Antibody variants against an HTH crp-type domain-containing protein

The target was an HTH crp-type domain-containing protein, with the sequence MLLDFSALMSQKTLTCPCRMQVTANLMQDMAQQLLFFNTKVRILAQKRLRDRLKIYLQTLTPDEKDCYSLPYTRTELADFLCVDRSALSRELCRMRDEGILDFSGAKIHLLNPKFLYGWN

The starting antibody Fv, numbered sequentially along each chain, was VH: QVQLVQSGAEVKKPGASVKVSCKASGYTLADHYMHWVRQAPGQGLEWMGYISLYYDIIKYNEKFRGKATMTSDTSASTAYMELSSLRSDDTAVYYCAREDDYYQSLDYWGQGTTVTVSS VL: DIVMTQSPSTLSASVGDRVTITCKASQDIDDFVAWYQQKPGKAPKLLISDATKLASGVPSRFSGSGSGTEFTLTISSLQPDDFATYFCQQDMGSPWTFGQGTKLEIK

Predicted complex (target, then binder):
């Protein structure tokens, strides 16, 4: 695969589309794993469940303004945040009572944007 | 070492106001929700509301909205509850109570402040 | 408002007895129940969080059970220090509410 007769071999050695695609896929997979791990570390560094949930929601792209569809069941989300399912459910109920968010199944509607995007 | 020390007993006439203090030590006041709970003579416990300085949230039991005002002073590590327009049925022991980090239960309580409203 | 109803209102027992106090919620509150002990002239003391979780420093003879609408506090072997009034409390929704109390008296 070297350039025999420099012009002809340079076309054959420029790229193997399969090798470039496999390399790009591997780099993308590694980058996504690093992002996931970084997110997990940032979440676990938080003492408070509400702050863990805040960091998690900040990593998501909303379906519509302030509306989020989670890729997790309640139990799976609790496992991801390293808390009891009942603790997560209780915190979500409290946040609803406080007017921060509403929720139904895997959908979350952010009622107070300052929760996620609060400057100051 | 967590400790909540409340202000002393108060005797007030109807129509007056009272401000009960709750000084926290052994932890940072802003790190926990602070609740207020009352106990009328010979009766059970009644939740009045909570305040969170960390989240900048105050939630009142609707029964006490307009009657009670909860505030905090982080520099003095002290929470306050003011009762306005006192009536004789406001006679009770008033407690401050700290919320646990993980559970929403009240893990430490002040000693209570007796407020007596009499003509 | 979620009403918490305790039974019995008063319970007489002897040192060494096993006693059970029941708390009934007016609606399903999952396991969002705490239990408190109060002695005369003193503030309540937390015993149990989330219906079953023993608070730090509370003796293992105390235990909690239940979910949904019916909850139980059990003292497996009464000690002299256990004669007090006991309250359940729901923390599922505002306003947070307490049961009316159960006075545990020496027989």
């Amino acid at each position: 695969m070297l350039l025999d007769f420099s012009a002809l071999m340079s076309q054959k050695t420029l790229t193997c589309p399969c090798r470039m695609q496999v390399t790009a896929n591997l780099m993308q997979d590694m980058a996504q794993q690093l992002l996931f791990f970084n997110t997990k570390v940032r979440i676990l560094a938080q003492k408070r469940l509400r702050d863990r949930l805040k960091i998690y929601l900040q990593t998501l792209t909303p379906d519509e303004k302030d509306c989020y569809s989670l890729p997790y069941t309640r139990t799976e989300l609790a496992d991801f945040l390293c808390v009891d399912r009942s603790a997560l459910s209780r915190e979500l109920c409290r946040m609803r009572d406080e007017g921060i968010l509403d929720f139904s199944g895997a959908k979350i509607h952010l009622l107070n944007p300052k929760f996620l995007y609060g400057w100051n | 070492q967590v400790q909540l020390v409340q202000s002393g007993a108060e005797v007030k006439k109807p129509g007056a106001s009272v401000k009960v203090s709750c000084k926290a030590s052994g932890y940072t006041l802003a790190d926990h929700y602070m609740h207020w709970v009352r106990q009328a003579p010979g009766q059970g416990l009644e939740w009045m509301g909570y305040i969170s300085l960390y989240y900048d949230i105050i939630k009142y039991n609707e029964k006490f909205r307009g009657k009670a005002t909860m505030t905090s002073d982080t520099s003095a590590s002290t929470a306050y509850m003011e009762l306005s327009s006192l009536r004789s049925d406001d006679t009770a022991v008033y407690y401050c109570a700290r919320e646990d980090d993980y559970y929403q239960s009240l893990d430490y309580w002040g000693q209570g402040t007796t407020v007596t409203v009499s003509s | 408002d979620i009403v918490m109803t305790q039974s019995p209102s008063t319970l007489s027992a002897s040192v060494g007895d096993r006693v059970t106090i029941t708390c009934k919620a007016s609606q399903d509150i999952d396991d969002f129940v705490a239990w408190y002990q109060q002695k005369p002239g003193k503030a309540p003391k937390l015993l149990i969080s989330d219906a079953t979780k023993l608070a730090s420093g509370v003796p293992s003879r105390f235990s909690g059970s239940g979910s949904g609408t019916e909850f139980t506090l059990t003292i497996s072997s009464l000690q002299p220090d256990d004669f007090a009034t006991y309250f359940c409390q729901q923390d599922m929704g505002s306003p947070w509410t307490f049961g009316q109390g159960t006075k545990l008296e020496i027989k």

None of these antibodies was made or assayed, and all structures and effects on binding are computed predictions.

Trial 1 applied heavy D101S to the starting design, which served as the initial template. This CDR-H3 aspartate had only grazed target K47. When the variant was assessed, the predicted effect was inconsequential, and the template was kept. The serine had no lasting contact with the target, while heavy Y33 gained a hydrogen bond to target R94. The aspartate had probably contributed little.

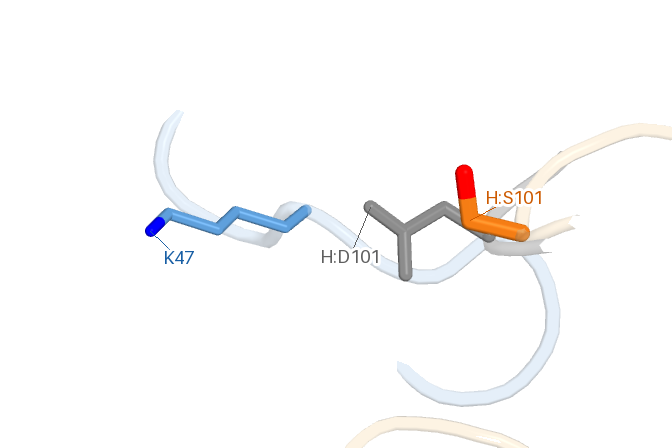
Heavy D101S beside target K47, with the old side chain in gray, the new one in orange and the target in blue. Throughout, dashed lines are the polar contacts of just the one model drawn; the text goes by what most predictions agree on, which may be fewer bonds.

Trial 2 made heavy Y33Q in CDR-H1, where the tyrosine had hydrogen-bonded to target R50 and E98 and rested against R94. Once the mutation was introduced, the modelled interaction persisted at about the same strength. The glutamine only brushed target R94, and heavy Q104 lost its packing there. However, heavy Q104 gained a hydrogen bond to target E91 and light D91 formed a salt bridge with target R90, which may have offset the losses.

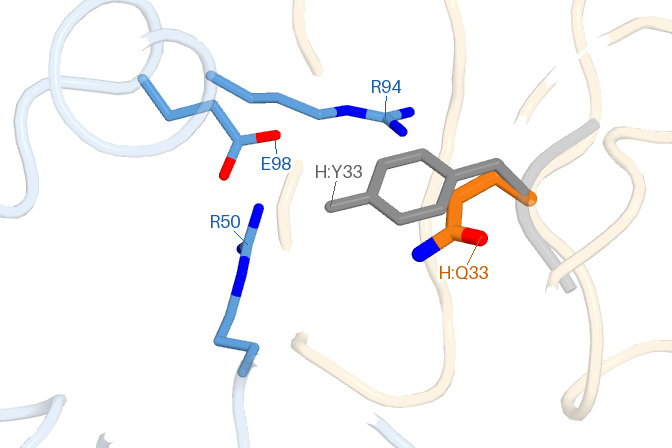
Heavy Y33Q with target R50, R94 and E98.

In trial 3, light D50L replaced a CDR-L2 aspartate that had formed a salt bridge with target R90. I read the prediction as a non-event for binding. The leucine lay against target S86 and R90, and several heavy-chain contacts shifted, with new ones to target D84, R90 and D97 and losses at R94 and E98. The added packing and hydrogen bonds seemed to balance what was given up.

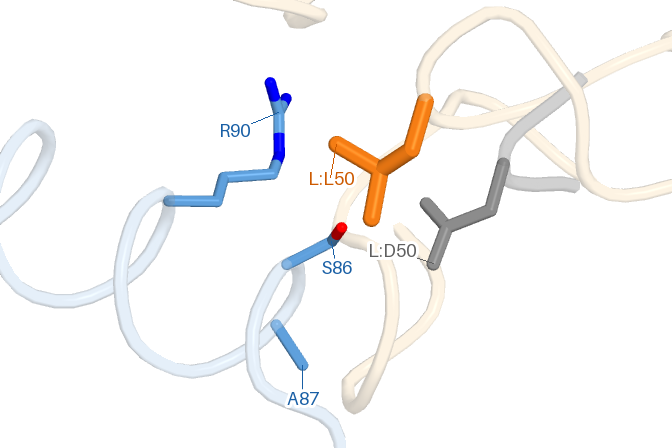
Light D50L with target S86, A87 and R90.

Trial 4 examined heavy Y102F in CDR-H3. The tyrosine had leaned on target V83 and A87 and hydrogen-bonded to the backbone of D84. The computed verdict was that the mutation mattered little. Although phenylalanine lacks only the hydroxyl, it held no stable contact with the target. A new salt bridge between light D91 and target R90 may have compensated, but the contacts did not fully explain the tolerance.

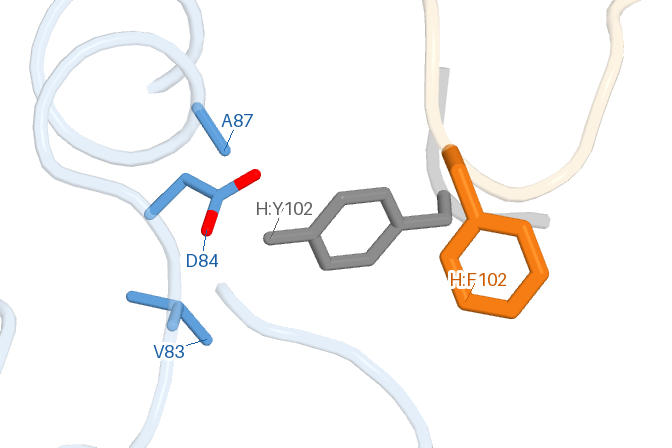
Heavy Y102F with target V83, D84 and A87.

Trial 5 introduced heavy Q104E at a CDR-H3 glutamine that had packed against target R90 and R94. With the mutation in place, predicted binding stayed essentially as it was. The glutamate kept that packing and formed salt bridges with both arginines, and light D91 also paired with target R90. These gains were perhaps cancelled by repulsion from nearby target E91 and by the loss of the hydrogen bond from heavy K59 to the backbone of target D97.

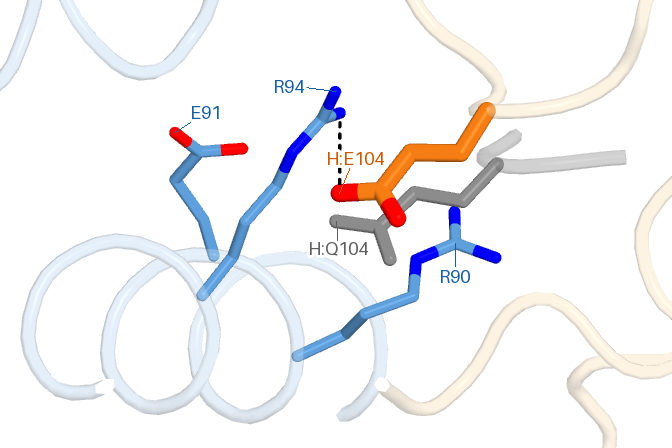
Heavy Q104E with target R90, E91 and R94.

Trial 6 made heavy Y50W in CDR-H2, where the tyrosine had sat against target R94 and E98 and hydrogen-bonded to the latter. In my reading, this was neither a gain nor a loss for modelled binding. The tryptophan retained only the packing against target E98. Other contacts were reshuffled, and new hydrogen bonds from heavy Q104 to target E91 and from light D50 to target S86 may have made up the difference.

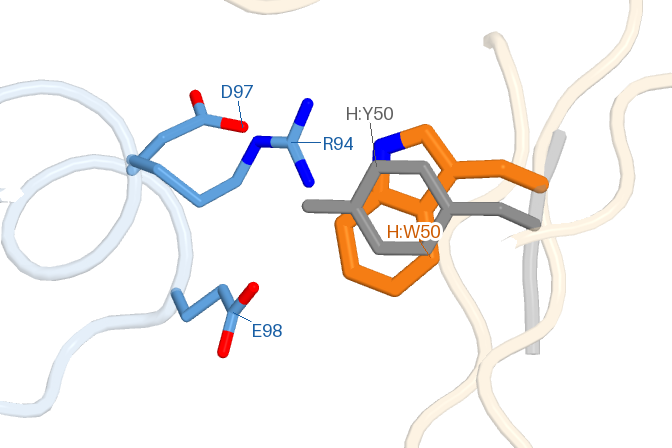
Heavy Y50W with target R94, D97 and E98.

In trial 7, light W96R replaced a CDR-L3 tryptophan that had lain against target R94. The variant was judged beneficial for predicted binding and succeeded the starting design as the template. The only notable feature of the new arginine was its closeness to the like charge of target R94. Such a pairing would ordinarily be unfavorable, so the contacts did not explain the improvement.

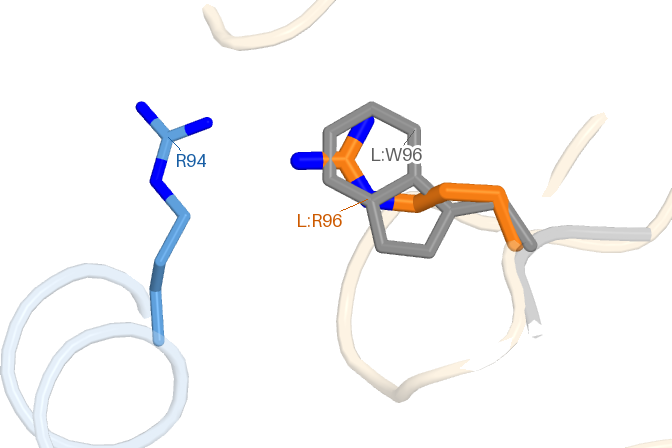
Light W96R with target R94.

Trial 8 applied heavy Y55W to this template, at a CDR-H2 tyrosine that had rested on target R48 and R50. After the exchange, the computed interaction was about as strong as before, and the template stood. The tryptophan covered both arginines and also reached target D51, while light S94 lost its packing against target D97. One aromatic ring system could apparently stand in for another against the arginine side chains.

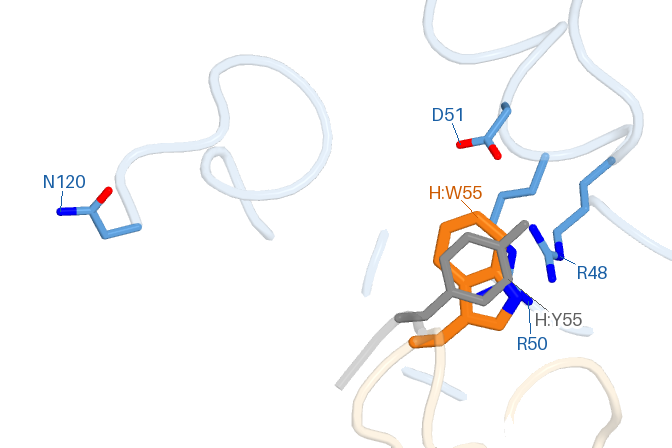
Heavy Y55W with target R48, R50, D51 and N120.

Trial 9 made heavy Y55T, again replacing the tyrosine that lay against target R48 and R50. I took the result as a loss for predicted binding, and the mutation was not retained. The threonine made only glancing contact with target R50 and E98. It was probably too short to supply the broad surface of a ring, and new hydrogen bonds from CDR-H3 to target R90 and E91 did not appear to repay the loss.

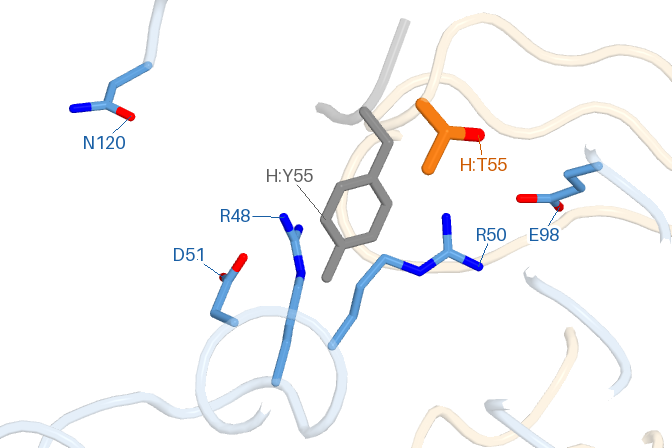
Heavy Y55T with target R48, R50, D51, E98 and N120.

Trial 10 examined light D91I in CDR-L3, where the template's aspartate scarcely reached target R90. The computed verdict was favorable, so the template now carried both light W96R and light D91I. The isoleucine packed against target R90, which also gained backbone hydrogen bonds with heavy Y102 and Y103. Light D31 acquired a hydrogen bond to target S86, although some packing at target R94 and D97 was lost. Arginine has a long aliphatic stem, and a nonpolar neighbor may have held target R90 in place better than a loosely engaged carboxylate had.

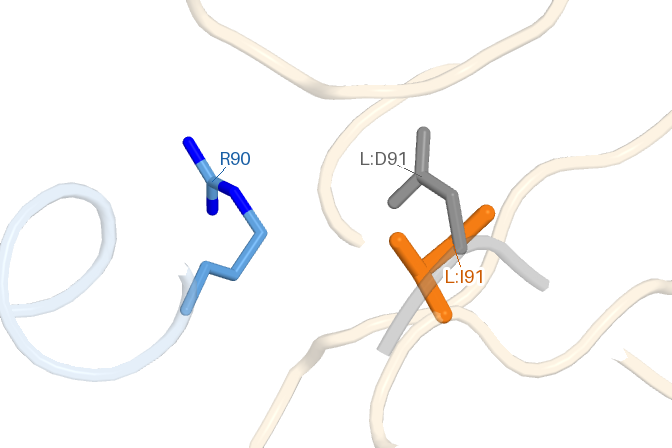
Light D91I with target R90.

In trial 11, heavy Y55K put lysine in place of the ring that had contacted target R48 and R50. Once it was introduced, the predicted interaction weakened greatly, and the template was kept. The lysine formed a salt bridge with target D51 and still lay along R50, but brought its positive charge close to that arginine. Repulsion added to the loss of the ring would plausibly account for the size of the penalty.

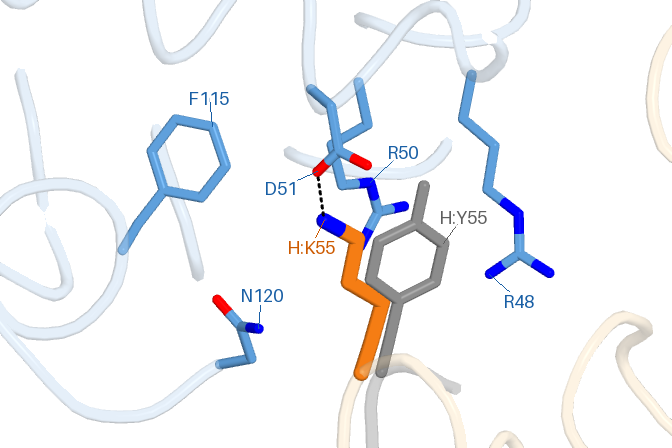
Heavy Y55K with target R48, R50, D51, F115 and N120.

Trial 12 placed the opposite charge at the same position with heavy Y55D, removing the tyrosine from target R48 and R50. As I saw it, this was a setback for modelled binding. The aspartate formed salt bridges with both arginines and kept the packing against R50, but it sat near the like charge of target D51, and heavy D31 lost its salt bridge with target R48. Taken with the tryptophan, threonine and lysine variants, this suggested that aromatic packing mattered more here than complementary charge.

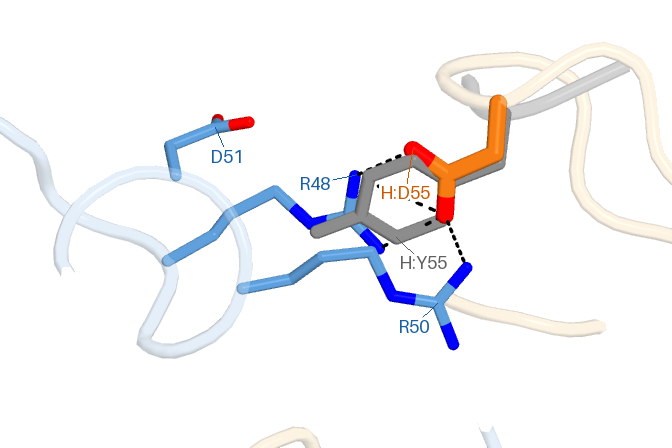
Heavy Y55D with target R48, R50 and D51.

Trial 13 made heavy Y54D at the adjacent CDR-H2 tyrosine, which had packed against target R48 and hydrogen-bonded to D51. On assessment, the variant was predicted to be neutral. The aspartate stayed against target R48 and formed a salt bridge with it, while heavy D31 lost its own. Heavy Y55 gained hydrogen bonds to target R48 and D51. The interactions thus seemed largely to have passed between neighboring binder residues.

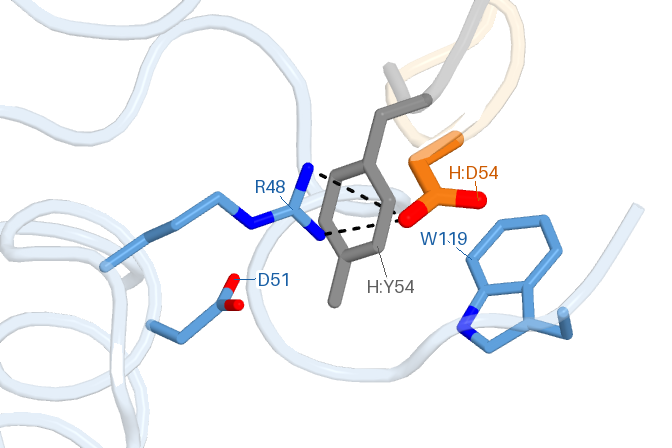
Heavy Y54D with target R48, D51 and W119.

In trial 14, heavy Y54I replaced the same tyrosine, with its contacts to target R48 and D51. With isoleucine present, the expected strength of binding remained much the same, and the template was again unchanged. The new side chain packed against target R48 but could not hydrogen-bond to D51. Since both aspartate and isoleucine were tolerated, this position appeared to need neither the ring nor its hydroxyl.

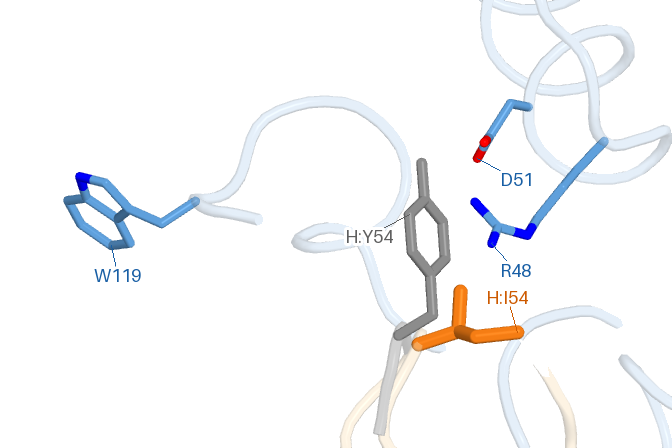
Heavy Y54I with target R48, D51 and W119.

Trial 15 introduced light D31T in CDR-L1, where the aspartate had hydrogen-bonded to target S86. I counted it as a gain for predicted binding, and the variant became the template. The threonine only skimmed target R85 and S86. Elsewhere, heavy Y50 regained its packing against target R94, and heavy Y33 lost a hydrogen bond to that residue. A neutral side chain may have been easier to shield from water than a carboxylate, but the contacts offered no clear explanation.

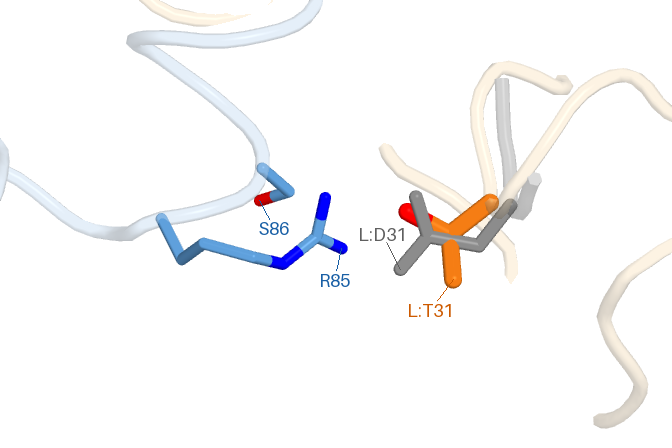
Light D31T with target R85 and S86.

The best design of the series combined light D31T, D91I and W96R with an unchanged heavy chain, and it ranked far above the start in predicted binding. Its sequence was VH: QVQLVQSGAEVKKPGASVKVSCKASGYTLADHYMHWVRQAPGQGLEWMGYISLYYDIIKYNEKFRGKATMTSDTSASTAYMELSSLRSDDTAVYYCAREDDYYQSLDYWGQGTTVTVSS VL: DIVMTQSPSTLSASVGDRVTITCKASQDIDTFVAWYQQKPGKAPKLLISDATKLASGVPSRFSGSGSGTEFTLTISSLQPDDFATYFCQQIMGSPRTFGQGTKLEIK

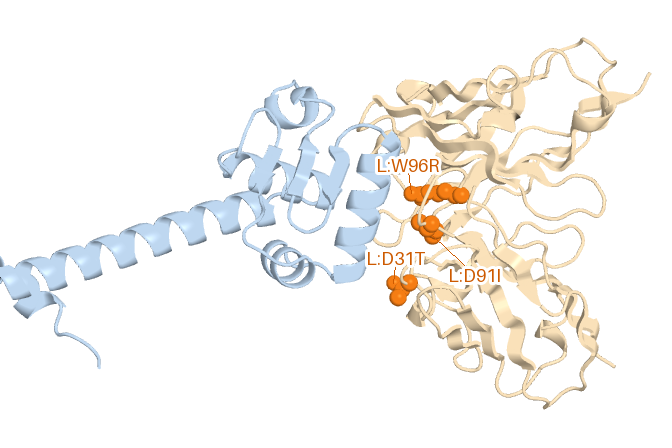
The whole final complex, with the target in pale blue, the binder in pale orange and the side chains that differ from the start as orange spheres.

In the confidently modelled final complex, the antibody covered a mostly helical, arginine-rich surface. The predictions favored a binder that met these arginines with packing as well as charge. Salt bridges joined heavy D31 to target R48, heavy E99 to target R94, light D30 to target R85 and light D50 to target R90. Around them, heavy Y33 and Y50 engaged target R94 and E98, heavy Y102 covered target V83, D84 and A87, and heavy Q104 and light F32 lay against target R90.

The clearest predicted requirement was a large aromatic side chain at heavy position 55, against target R50, where tyrosine and tryptophan both served. The predictions also favored nonpolar isoleucine over aspartate at light 91, beside target R90, as well as threonine at light 31 and arginine at light 96, although the last two preferences lacked a clear structural basis. Heavy positions 33, 50, 54, 101, 102 and 104 and light position 50 each tolerated the mutations tried singly. What the predictions argued against was a small or charged residue at heavy 55, above all lysine, and any reliance on extra acidic residues, since none of those introduced improved computed binding despite forming new salt bridges.